# Substitutions in a minibinder against a Microbacterium SprT-like protein

Target, an SprT-like family protein from Microbacterium: MSDADYDFPRDEVVWEAGFAKERQYAIEHGVDVYVFESIDALHRATGITTISAQSRAFPQPTANGVGAIILLAQPVTLSAIVHEVTHVGLFWARRTARRKQRAYGWLADHPEQIAELIGNLSAVIWHSLPEEIARE

Starting binder, 92 residues: MSQEDVAVGFLQSFLSKVRGGSSSKRTARMREGVINALRRLFPDDEEIRRKAEELEEAMESGDPEAIMERLREAIEALRRLAEEKERRRRRR

Predicted complex (target, then binder):
């Protein structure tokens, strides 16, 4: 596993979990979610002060099968989750479609699968959060 | 990818932390999340509801072996539900 894409300190992460393992559909790999104590903590960990959340898609899955990570900060909203899950889903769809030869064909042939993935992954992440982390 | 498949991944992630002996605050907070996910996402499935109750009891006992056993049972129940839904989809 390359640790470069996990290049952030975890001392201010207050919750983490893995989701979505390799099974079917467009995402063949897992998604790890990390929740930071605050937006300031997220900024300290990433060095990026203009974001409130972040998704990172890996060119190659890790040894444990993780293909993307999502970084969130308290208070976590459903909107933030859907936004980041959409980024992950679209990154994976483009990669699967091979940009120049299959981009339109794959999307045209799999619109319900992509929508289902985004909706189901977002719903599971949202319902998995403790009450003190989730708002609204 | 079904909600069952995503939930299996979540439970497997938690199972891995229990098996590794983790007792961090982050792991402890996952306990509530696991129960919430099972109850909120699958409210109409009696088997899943029973597995959530049994898992919650194991978590209250604090016995890691009991927690792991109930997690494996919940994972299998989710997998059966996912397979059943896939078979129904194929027939249709």

The site spanned a target helix carrying N120, V124, H127 and S128, the loop after it (P130 to E132), and a strand from V14 to F19. The binder covered it mainly with helices 1 and 2. All structures and binding effects below were predicted by a model, and experiments might show something different.

Each mutant was compared with the baseline, the best design so far. Substituted residues belong to the binder, and their partners to the target.

## R29I

R29, in helix 2, hydrogen-bonded to the backbone of target V14 and formed a salt bridge with E132. The mutant ranked about the same. Isoleucine packed against target W15 and P130, so nonpolar contact may have replaced the polar bonds, or those bonds may have contributed little.

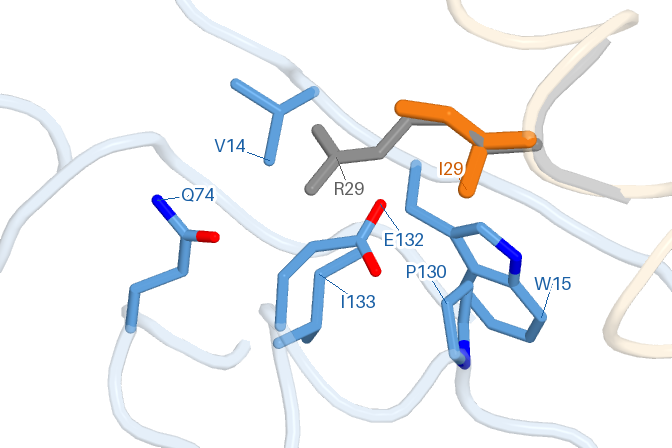
R29I near target V14, W15, P130 and E132, with the old side chain gray, the new one orange and target residues blue. Each close-up shows one of several predicted models, with close polar atoms joined by dashes; the discussion ignores those that don't recur across predictions.

## S13L + A37E

S13, in helix 1, lay against target G18 and hydrogen-bonded to its backbone, while A37, in helix 2, rested on target S128. Predicted binding was far weaker, and the model could not place the mutant reliably. Both substitutions enlarged small residues close to the target, making crowding plausible, but their effects could not be separated.

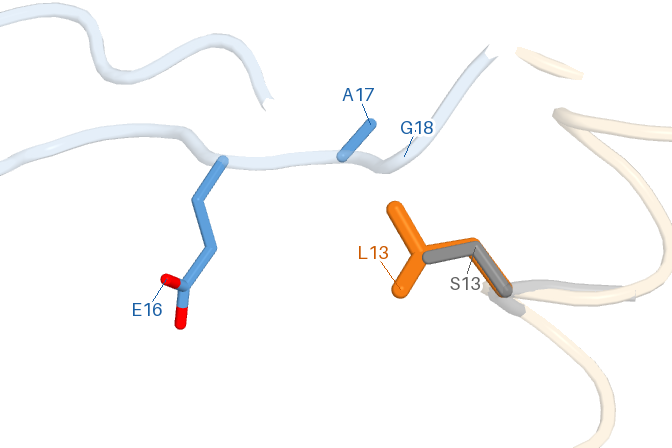
S13L, overlaid on the baseline pose, beside target E16, A17 and G18.

## G9Y + R40H

G9, in helix 1, grazed target G18, F19 and A20, and R40, in helix 2, packed against target H127. This pair ranked worse. Tyrosine lay across target G18 to K21, and histidine still met H127. The contacts did not explain the decline, though they showed that touching more of the target need not help.

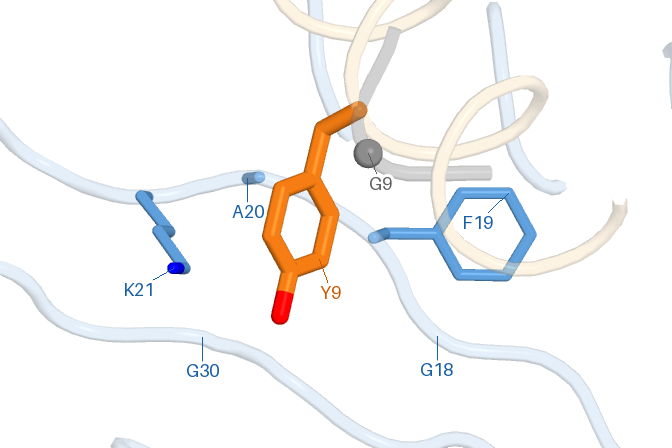
G9Y beside target G18, F19, A20 and K21.

## S2Q + L41R

S2, in the N-terminal loop, only brushed target N120, whereas L41, in helix 2, sat on target A123, V124 and H127. By the model, the mutant was far less likely to bind, and no dependable pose emerged. A charge on this largely nonpolar patch was a likely cause, although S2Q could have contributed.

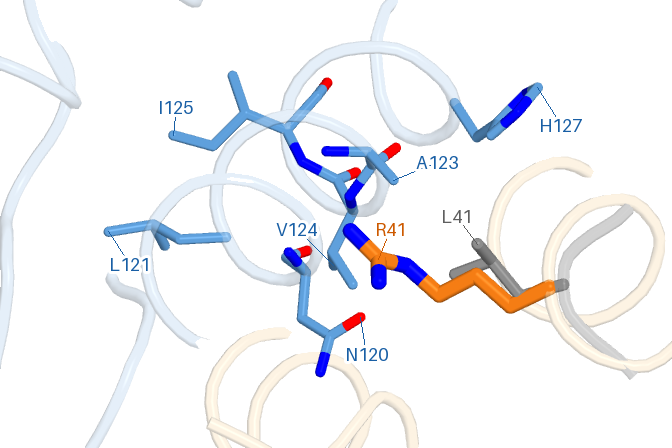
L41R, overlaid on the baseline pose, near target A123, V124 and H127.

## E32D

E32, in helix 2, lay on target P130, near the like charge of E132. Shortening it left the ranking essentially unchanged. Aspartate made no lasting target contact, while binder R40 gained a salt bridge to target E131. The P130 contact seemed dispensable.

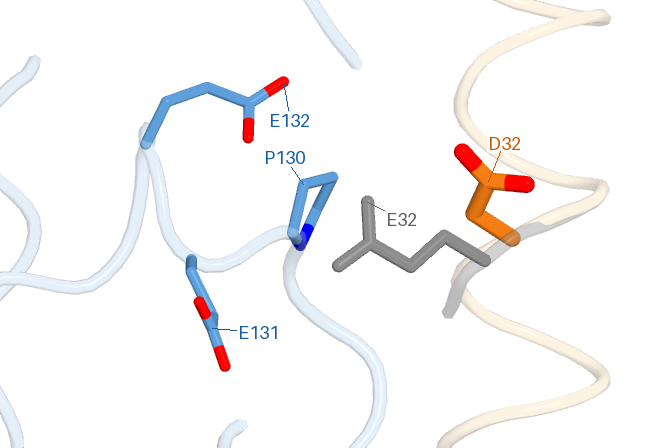
E32D near target P130, E131 and E132.

## A7I

A7, in helix 1, only just reached target V124. Predicted binding stayed about level. Isoleucine did pack against that valine, so there was apparently room for a larger nonpolar group but little to gain from it.

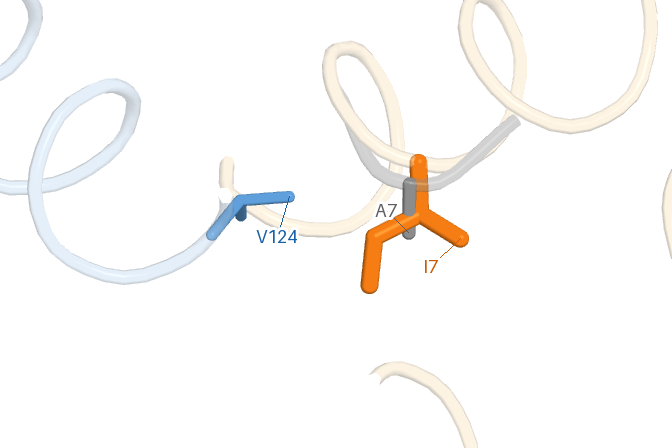
A7I beside target V124.

## R89K

R89, in helix 4, had no persistent contact with the target. The mutant was about as likely to bind, by the model. Lysine formed a salt bridge with target E116, and binder R40 with target E131. Such pairs often add little at a surface, where water competes for the charges.

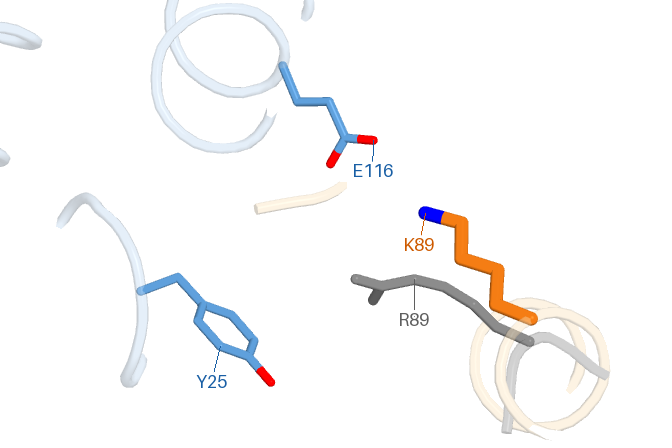
R89K near target Y25 and E116.

## A37Q

The methyl group of A37 rested on target S128. With glutamine there, the modelled interface deteriorated sharply. The longer side chain packed on target V124 instead, and probably did not fit where the two helices approached closely. This suggested that A37E could have been enough to spoil the earlier double mutant.

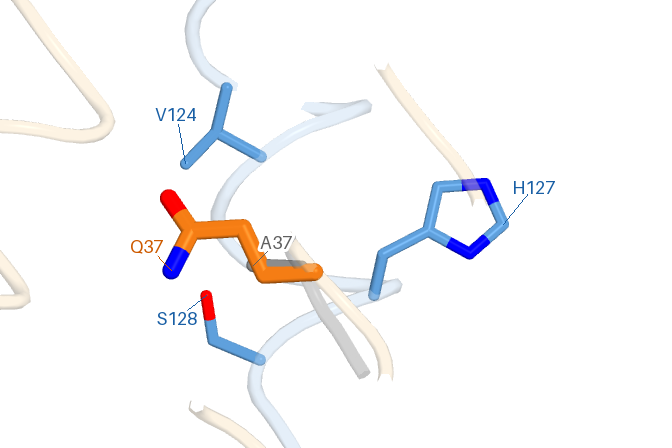
A37Q near target V124, H127 and S128.

## R29D

This substitution reversed the charge of R29, the partner of target E132 and the V14 backbone. The ranking hardly moved. Aspartate only skimmed target V14, W15 and P130. Since positive, nonpolar and negative residues all performed alike, position 29 appeared to contribute little to this baseline.

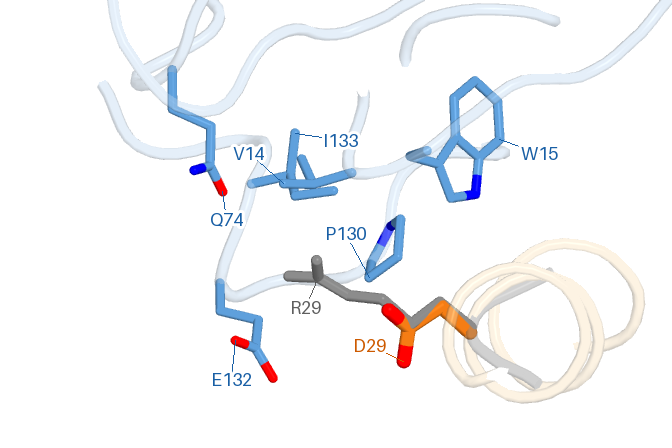
R29D near target V14, W15, P130 and E132.

## N36L

N36, in helix 2, lightly touched target H127 and L129. Predicted binding was stronger, and N36L became the baseline. Leucine's contacts remained light but extended to target P130. They did not fully explain the gain; leucine may have suited the nonpolar proline, and it also favors helices more than asparagine does.

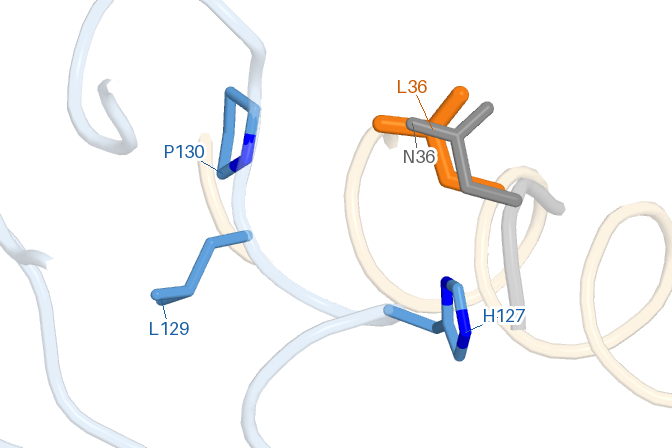
N36L near target H127, L129 and P130.

## L41K

On the N36L baseline, lysine replaced the leucine that covered target A123, V124 and H127. The mutant ranked far worse and had no reliable pose. This time position 41 alone was responsible. As with arginine, the likely cost was placing a charged group where a hydrophobic one had fitted.

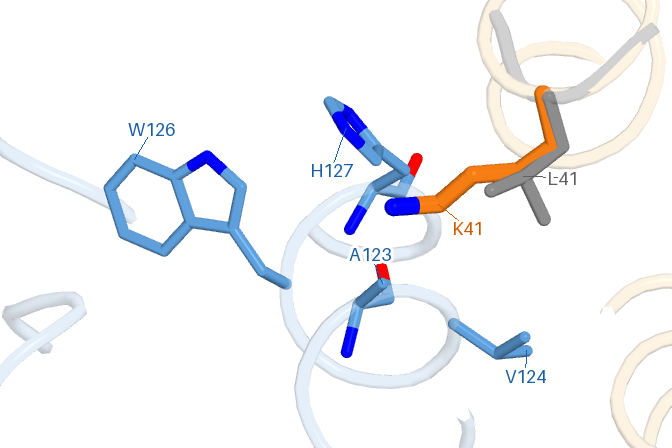
L41K, overlaid on the baseline pose, near target A123, V124 and H127.

## G33N

G33, in helix 2, just touched target S128. Adding a side chain made predicted binding much weaker. Asparagine hydrogen-bonded to the S128 backbone and packed on target S128 and P130, while binder E32 lost its hold on P130. The new bond probably could not repay the cost of filling a narrow gap.

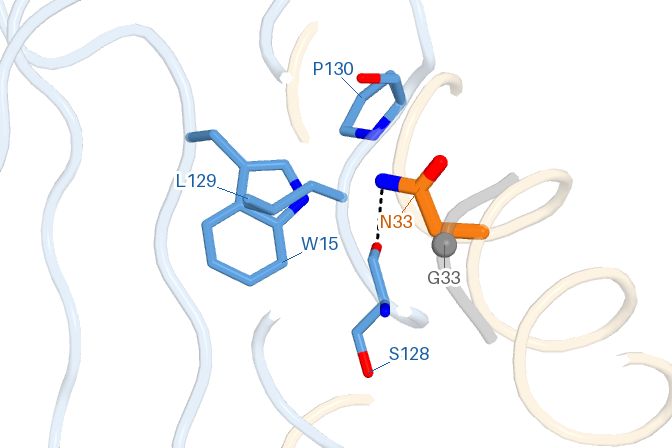
G33N near target W15, S128 and P130.

## E32Y

Tyrosine replaced E32, which lay on target P130 near E132. The modelled interface neither improved nor deteriorated appreciably. The ring found no stable partner, and some binder contacts lapsed elsewhere, including the hydrogen bond from S13 to target G18. As with aspartate, position 32 seemed to matter little.

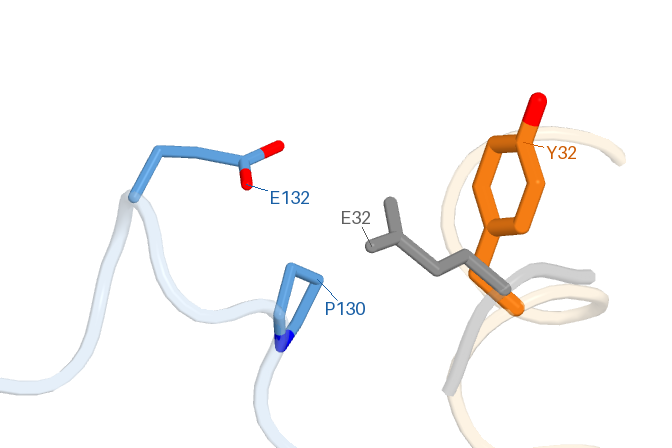
E32Y near target P130 and E132.

## M1G + M30Q

The terminal M1 packed against target K21 and L117 and made a backbone hydrogen bond to N120. M30, in helix 2, lay on target A17. The mutant ranked better, and both substitutions joined N36L in the baseline.

Glycine kept the N120 bond and added a backbone-to-backbone bond with target Q24, while glutamine still packed on A17. Binder D5 and V6 gained contacts with target E22 and Y25, respectively. A smaller, more flexible terminus may have settled more easily, or glutamine may have suited the strand's polar surroundings. Neither substitution was tested alone.

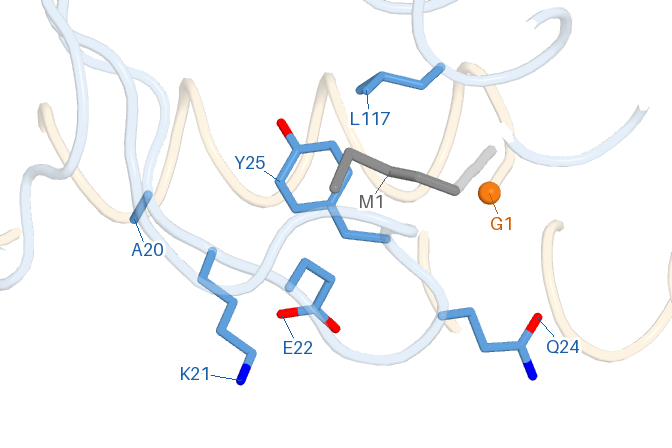
M1G near target K21, Q24, Y25 and L117.

## F10I

F10, in helix 1, packed against target A17, F19 and S128, bridging the strand and the helix. With isoleucine, the design was far less likely to bind, by the model, and its placement was uncertain. Isoleucine is hydrophobic too, but it is shorter and branches next to the backbone, so its shape probably fitted poorly.

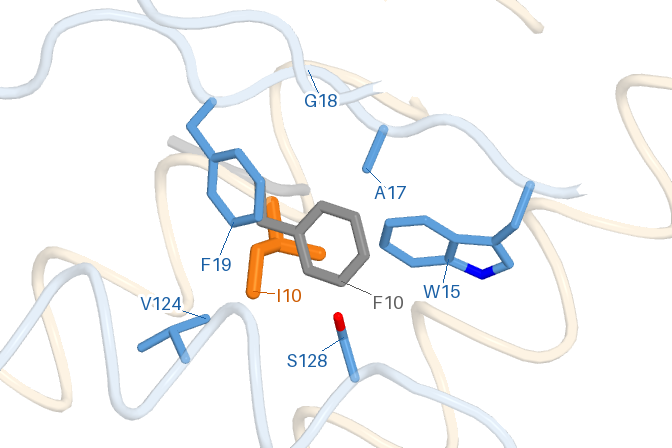
F10I, overlaid on the baseline pose, near target A17, F19 and S128.

## F10M

Methionine next replaced the same ring, between target A17, F19 and S128. The modelled interface improved, and F10M was kept. Methionine packed only on target F19, while binder R29 gained contacts with target V13 and E16, including a salt bridge to the latter. An aromatic ring was thus unnecessary. A long, flexible, unbranched chain may have reached F19 while letting helix 2 settle against the strand.

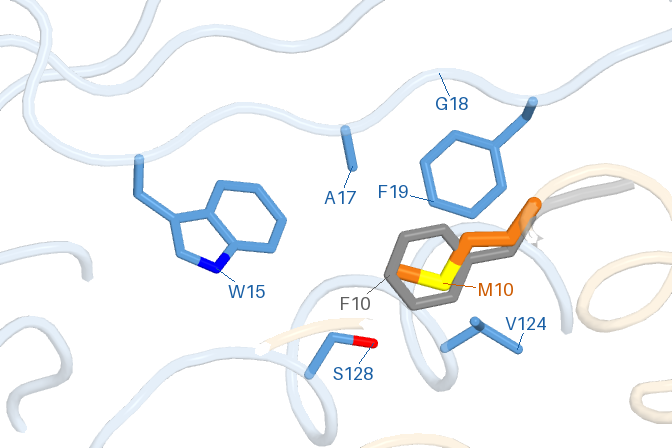
F10M near target A17, F19, V124 and S128.

## The final design

The best design carried M1G + F10M + M30Q + N36L. It ranked far better than the starting binder, and its interface was predicted with confidence.

Final sequence: GSQEDVAVGMLQSFLSKVRGGSSSKRTARQREGVILALRRLFPDDEEIRRKAEELEEAMESGDPEAIMERLREAIEALRRLAEEKERRRRRR

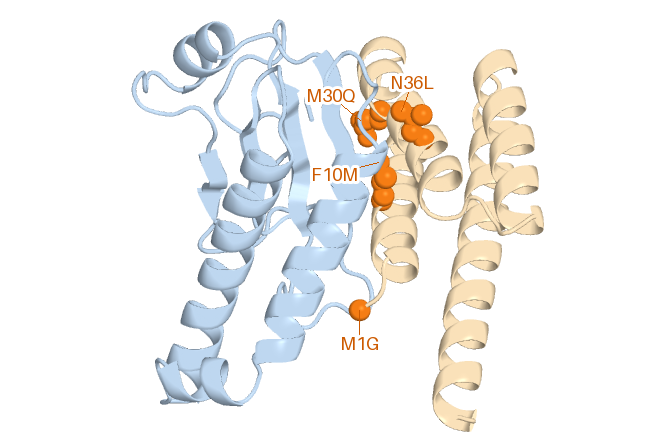
The final complex, with the target pale blue, the binder pale orange and the substituted side chains as orange spheres.

## What the target wants from a binder

The predictions favored a hydrophobic center with the right shape. Binder L41 covered target V124 and H127, and M10 met target F19. Binder V6 also packed on target F19, L121 and V124, although it was never varied. Position 10 did best with methionine and accepted phenylalanine. At position 36, leucine was preferred to asparagine, and in the final model it packed on target S128 and P130.

Polar contacts surrounded this center. Binder R26, R29 and Q30 engaged target E16, R40 hydrogen-bonded to the target backbone at H127 and L129, and G1 bonded to target N120. Glycine 1 and glutamine 30 were supported only as a pair, while the substitutions tried at 7, 29, 32 and 89 made little difference.

The model favored keeping binder G33 and A37 small where helix 2 passed target S128. The substitutions to avoid, by its predictions, were larger polar residues at those two positions, a positive charge at 41 and β-branched isoleucine at 10.